Our target was glutamate 5-kinase: MKQEITQEIKQAFDGDLKDVVKDFTGRRVILSDDDWAVNDTQVLSTINYSGRGVFTGFHAYEIDNKTIMQQDTKLICLQSELTDTPQMNDSINQMKVMNISQDPAGICYFIQLRGTNGD

We started from this nanobody, with both chains numbered sequentially: QVQLQESGGGLVQPGGSLRLSCAASGFTLDDPFVYWVRQAPEKGLEWVSTIIPIFGIIYYKDSVKGRFTVSRDNAKNTLYLQMNSLKPEDAAQYYCATFIWRGGGAIEYRGQGTQVTVSS

The two are predicted to dock like this:
Amino acid sequence: MKQEITQEIKQAFDGDLKDVVKDFTGRRVILSDDDWAVNDTQVLSTINYSGRGVFTGFHAYEIDNKTIMQQDTKLICLQSELTDTPQMNDSINQMKVMNISQDPAGICYFIQLRGTNGD
Amino acid sequence: QVQLQESGGGLVQPGGSLRLSCAASGFTLDDPFVYWVRQAPEKGLEWVSTIIPIFGIIYYKDSVKGRFTVSRDNAKNTLYLQMNSLKPEDAAQYYCATFIWRGGGAIEYRGQGTQVTVSS
Repeated sequence: MKQEITQEIKQAFDGDLKDVVKDFTGRRVILSDDDWAVNDTQVLSTINYSGRGVFTGFHAYEIDNKTIMQQDTKLICLQSELTDTPQMNDSINQMKVMNISQDPAGICYFIQLRGTNGD
Repeated sequence: QVQLQESGGGLVQPGGSLRLSCAASGFTLDDPFVYWVRQAPEKGLEWVSTIIPIFGIIYYKDSVKGRFTVSRDNAKNTLYLQMNSLKPEDAAQYYCATFIWRGGGAIEYRGQGTQVTVSS
């Protein structure tokens, strides 16, 4: 069931939807404090991941101008194609992850993104 | 104010047909995931069909393929489940469900359901 649905979505991403589906990169910055670093250098770790999805807007009935803003972007992506799990405060295509949800079957993530630079 | 209402259930003989409706109010049925599930006493909740409007995809559980058809009437903001060649194992309470973003998250909304009974 879950795998069958996932396969049909992948086929649509490769075919009928290829013009609207976009590759994306997610990035998470982790500040490391490593007491092995005898030279007192603090190591900043970065996790990168990738996926495919559709970037779209929120409907007017979803926008409250408090938590969900009109300029926010909704990313709908296939969980099985992600190379790591998105988390709050990650950067996806230079937009901050403000919230993450998923369907009941665990097939897609629905991600609220907000621009952070020049915005 | 967001509501889903299923209707169209009833008693039918094996091989018969029913059309279920899922009427939405307070939002549009163009969210990324709308689905039908059913619940029979022995089986718990069972997925039946999914429509993903943004992807333009409709897919079905294998046991209902070819017998059940999902359609949508955008003018009436209603989703339909046409059920043909009904079998006793199709008897269940049928629900439609979707997600609406509220307060920074997606919240599942589900109707009260409509009963389908198939008697031999």

All structures and binding outcomes here were computed, with no experimental measurements behind them.

The first variant carried F99R in the binder's CDR3, and its predicted affinity stayed about level with the starting design, our initial incumbent. The phenylalanine had rested against target P104, whereas arginine hydrogen-bonded to the backbone of target Q102. The trade appeared to be even, and the incumbent stayed.

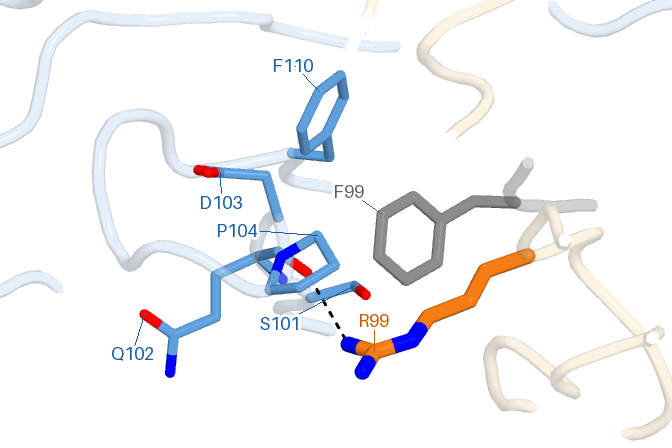
F99R beside target Q102 and P104, with the old side chain gray, the new one orange and target residues blue. Throughout, dashed lines are the polar contacts of just the one model drawn; the discussion ignores those that don't recur across predictions.

Together, D31Y in CDR1 and I52F in CDR2 made the modelled interaction neither stronger nor weaker than the incumbent's. Tyrosine removed a negative charge near target E62, hydrogen-bonded to that residue and lay against target H59 and Y61, while F52 reached target I9 and D103. Losses elsewhere, including binder W101's backbone hydrogen bond to target E62, may have offset these gains.

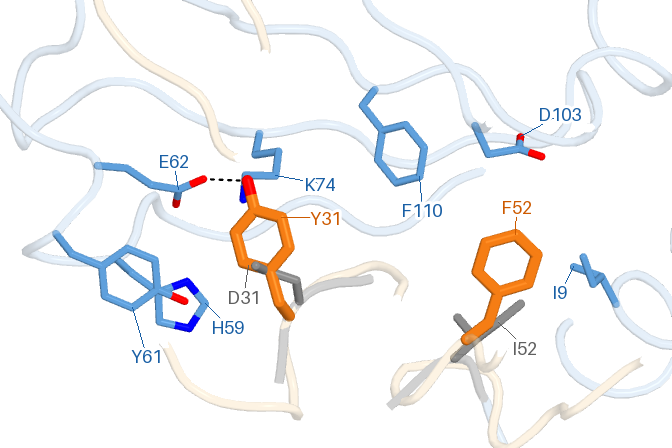
D31Y and I52F with target I9, H59, Y61, E62 and D103.

With F99M, the incumbent's computed binding strength persisted. Methionine gave up target P104 and only grazed target S101 and Q102, suggesting that the ring's packing was dispensable.

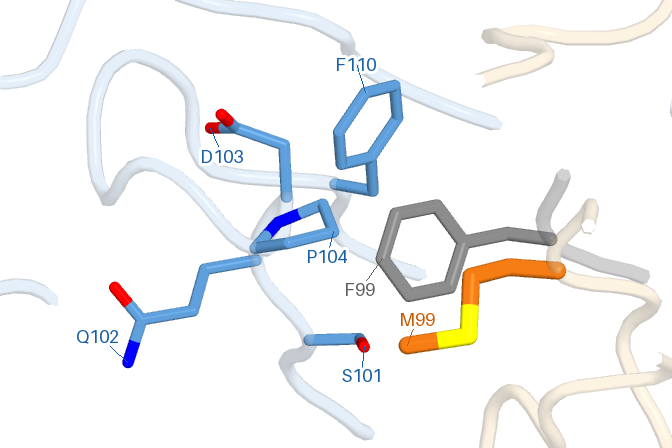
F99M near target S101, Q102 and P104.

I52M yielded a binder predicted to grip about as firmly as the incumbent. Methionine settled against target I9, which isoleucine had hardly reached, but binder F55 lost touch with target V54.

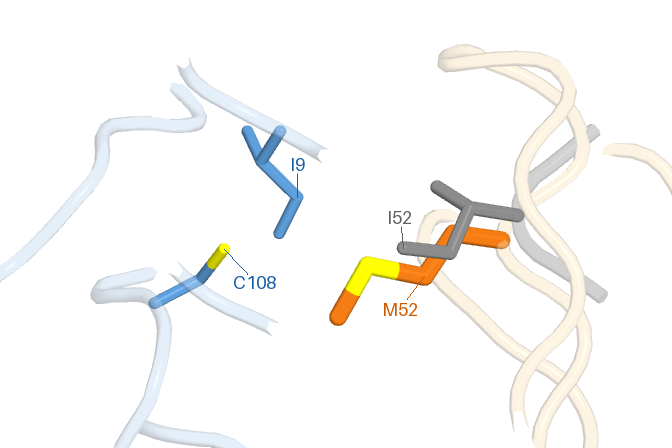
I52M with target I9 and C108.

The affinity of the F33V variant, in CDR1, was predicted to stay level with the incumbent's. Valine lost the ring's contact with target D103 but kept target F110, so a smaller hydrophobic group seemed adequate here.

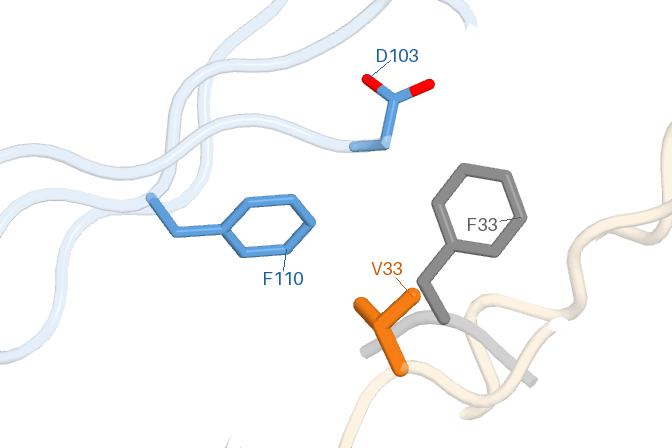
F33V with target D103 and F110.

F99K made the predicted interaction stronger, and this variant became the incumbent. Lysine left target P104 and only brushed target S101 and Q102, while binder F33, I54 and W101 gained packing on target Q102, I76 and I100, respectively. A positive charge near target D103 might have helped, but arginine had brought no gain, and the contacts did not clearly explain the difference.

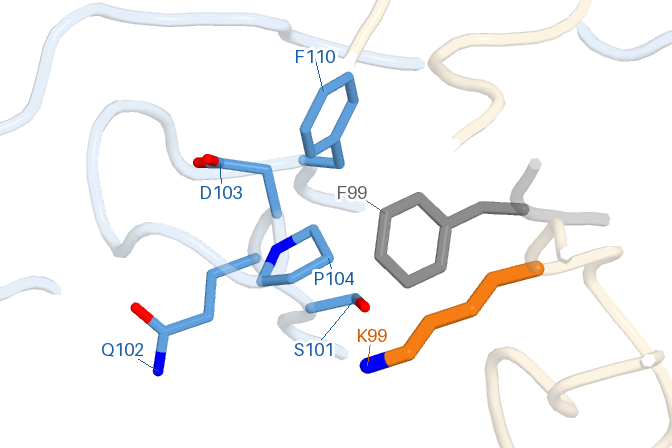
F99K near target S101, Q102, D103 and P104.

For G103K in CDR3, computed binding held at about the new incumbent's strength. Glycine had skirted target D64 and T67, and lysine merely skimmed T67, finding no salt bridge.

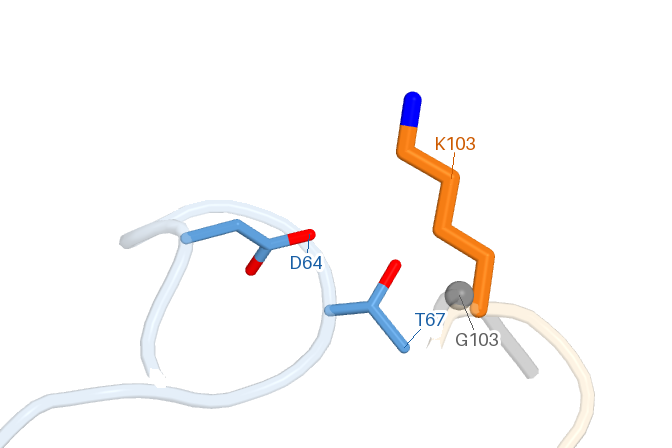
G103K with target D64 and T67.

W101F in CDR3 yielded a binder expected to grip more firmly than the incumbent, and it was carried forward alongside F99K. The smaller ring kept target F58, N99, I100, S101, F110 and Q112, gave up E62 and I68, and added I111. Binder I52 also came to rest on target F110. Phenylalanine plausibly fitted this partly aromatic pocket better than the bulkier tryptophan.

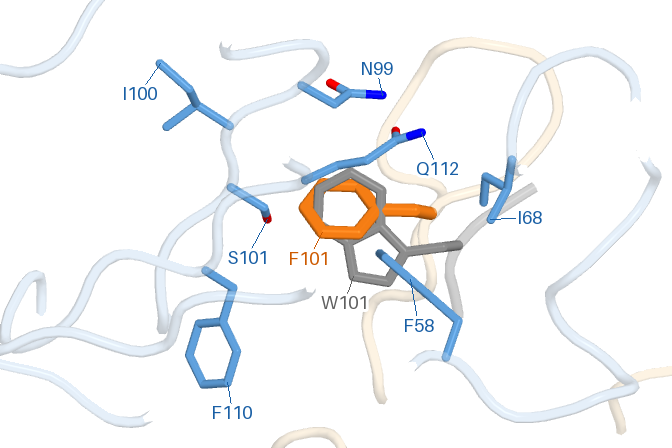
W101F among target F58, I68, N99, F110 and Q112.

The predicted affinity of the G26M variant stayed about level with the incumbent's. Old and new residues alike barely reached target Y61, so this CDR1 position seemed to have little to work with.

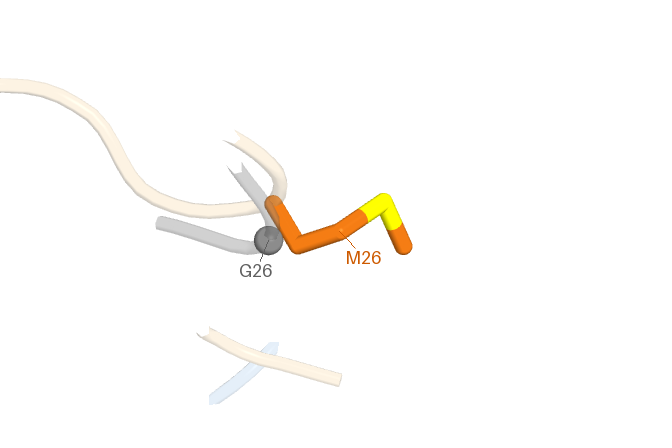
G26M, with no target residue close enough to be drawn.

Relative to the incumbent, F33N made the modelled interaction far weaker. The ring had covered target Q102, D103, P104 and F110, and asparagine kept only F110. Binder I52 and F101 also lost some packing. Since valine had been tolerated, although in the starting design, placing a small polar amide against an aromatic surface was a likelier problem than size alone.

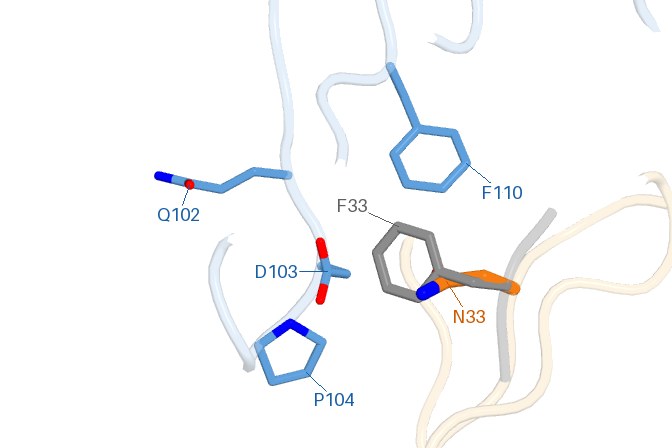
F33N with target Q102, D103, P104 and F110.

For the variant combining F33Y with P53T in CDR2, predicted binding strength shrank from the incumbent's. Tyrosine kept most of the ring's packing and hydrogen-bonded to the backbone of target Q102, but binder I52 lost target F110 and binder F101 lost target Q112. Neither residue at binder position 53 touched the target consistently. Removing proline may have loosened the loop, though the two replacements could not be judged separately.

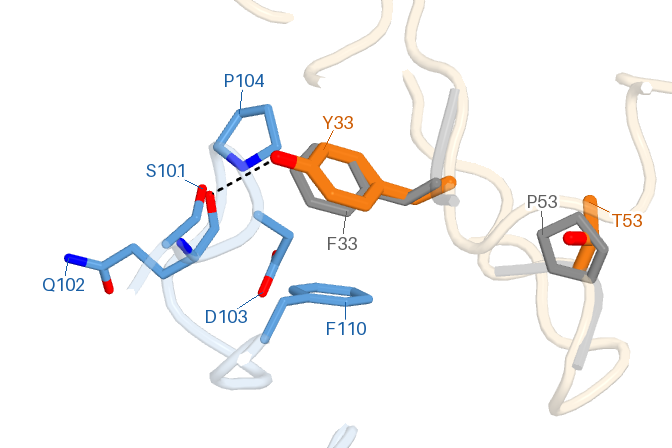
F33Y and P53T with target Q102, D103, P104 and F110.

G105Y in CDR3 yielded a binder predicted to hold less firmly than the incumbent. Both residues only grazed target N99, so the contacts left the loss unexplained. Perhaps the loop needed glycine's flexibility.

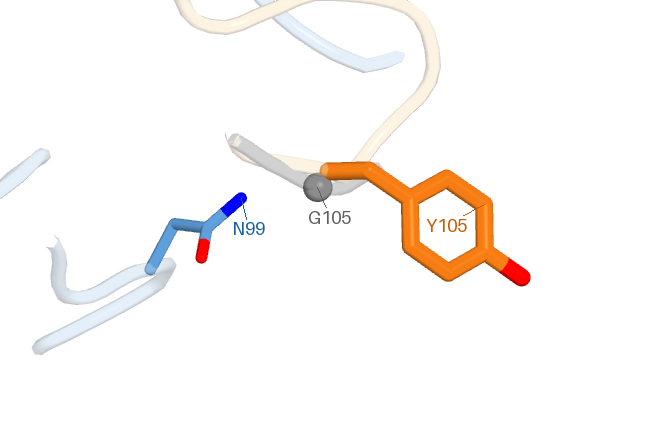
G105Y beside target N99.

The I58T variant's computed affinity stayed close to the incumbent's. This CDR2 isoleucine had made only glancing contact with target E8, and threonine made no lasting contact, so little was apparently at stake.

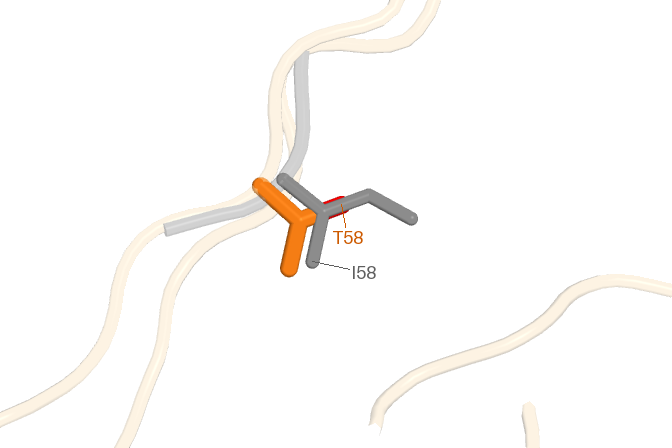
I58T, with no target residue within drawing distance.

F33Y paired with F55L in CDR2 made the predicted interaction stronger, and both replacements entered the incumbent. Tyrosine hydrogen-bonded to target S101 and the backbone of Q102 while keeping its ring on target Q102, D103 and F110. Binder T50 also gained a hydrogen bond to target D103. Leucine retained target L17 and V54 but relinquished I9, F13, I76 and C108. The new polar network may have outweighed the lost packing, but F33Y had fared worse with another partner, and neither replacement could take sole credit.

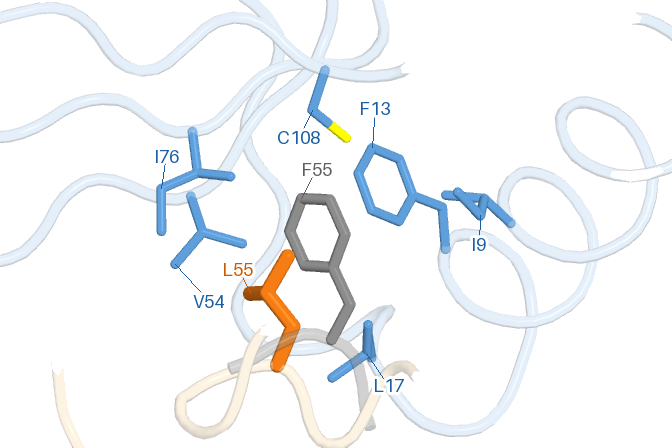
F55L with target I9, F13, L17, V54, I76 and C108.

With F101W and A106L together in CDR3, computed binding strength shrank sharply from the incumbent's. Tryptophan picked up target E62 but lost target I100 and S101, while leucine pressed on S101, which alanine had scarcely touched. The hydrogen bonds from binder Y33 to target S101 and binder T50 to target D103 disappeared. The added bulk may have disturbed that network, with either replacement potentially responsible.

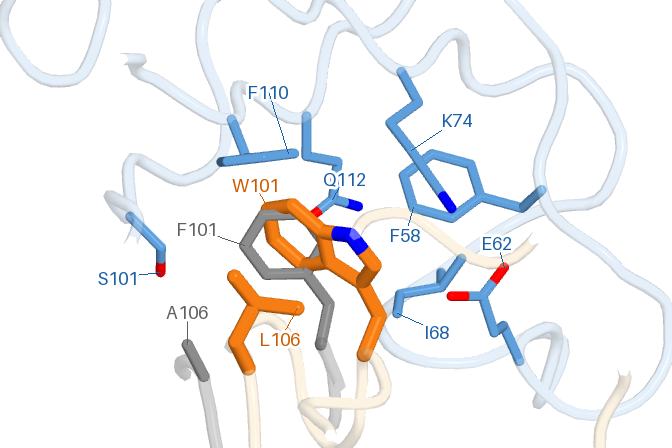
F101W and A106L with target F58, E62, S101 and F110.

T50N in CDR2 yielded a binder expected to grip far less firmly than the incumbent. Threonine had both packed against and hydrogen-bonded to target D103, whereas asparagine lay against target P104. Binder Y59 also lost its packing on target I9 and D103. Being polar was apparently not enough, and threonine's short, branched shape probably placed its hydroxyl where the carboxylate could use it.

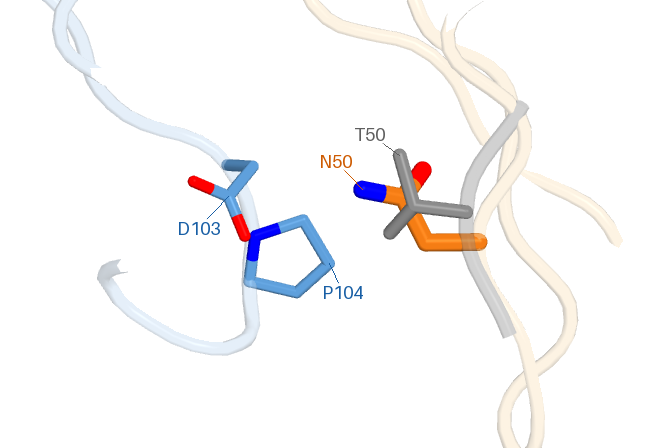
T50N with target D103 and P104.

The G104Y variant's predicted affinity sank below the incumbent's. This CDR3 glycine had made a backbone hydrogen bond to target N99. Tyrosine exchanged it for packing on target T67, and binder T50 lost its hydrogen bond to target D103. A new backbone bond from binder G103 to target T67 suggested that the loop had shifted to accommodate the ring.

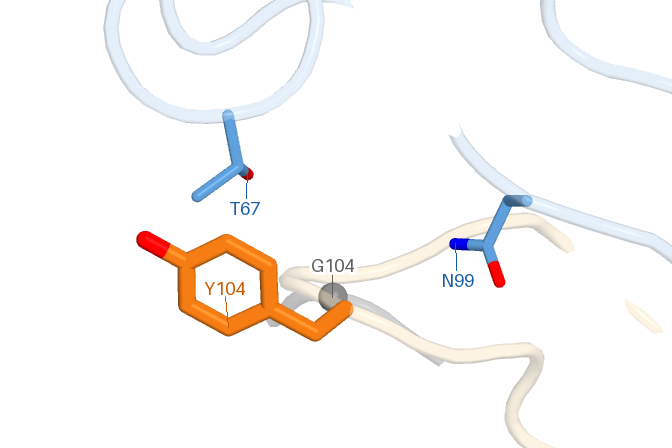
G104Y with target T67 and N99.

Relative to the incumbent, F101L made the modelled interaction far weaker. Leucine kept target F58 and N99 but lost target I68, I100, S101, F110, I111 and Q112, and binder T50 let go of target D103. The pocket seemed to need a broad, flat ring that leucine could not supply.

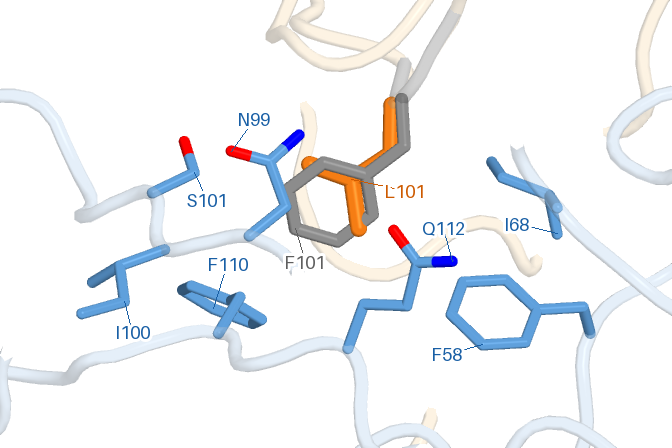
F101L among target F58, I68, N99, F110 and Q112.

The best design overall carried F33Y, F55L, F99K and W101F, and it was predicted to bind far better than the start, through a confidently modelled interface. Its sequence was: QVQLQESGGGLVQPGGSLRLSCAASGFTLDDPYVYWVRQAPEKGLEWVSTIIPILGIIYYKDSVKGRFTVSRDNAKNTLYLQMNSLKPEDAAQYYCATKIFRGGGAIEYRGQGTQVTVSS

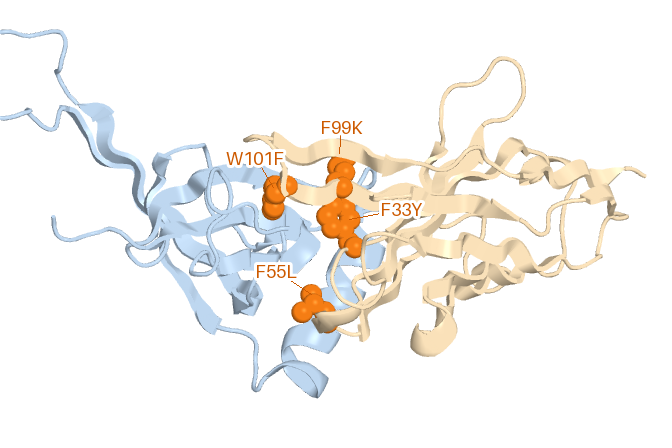
The whole final complex, with the target pale blue, the binder pale orange and side chains that differ from the start as orange spheres.

So what did this target want from a binder? The predictions favored phenylalanine at binder position 101, filling the pocket around target F58 and F110 more effectively than tryptophan or leucine. They also favored threonine at binder position 50, bonded to target D103, and a hydrophobic face at position 33 against target F110. In the best design that face belonged to a tyrosine, introduced together with L55, which also bonded to target S101 and Q102. Lysine was preferred at binder position 99, for uncertain reasons, and glycine outperformed tyrosine at 104 and 105, where the backbone met target N99.

Around this core, binder L55, I57 and Y59 covered hydrophobic surface that included target I5, I9, L17 and V54. The replacements tried at peripheral binder positions 26, 58 and 103 brought no predicted gain, nor did methionine at 52. The predictions argued against asparagine at 33 or 50, leucine at 101, and the pairs F33Y with P53T and F101W with A106L. Above all, they disfavored new packing that came at the cost of the hydrogen bonds to target N99, S101 and D103.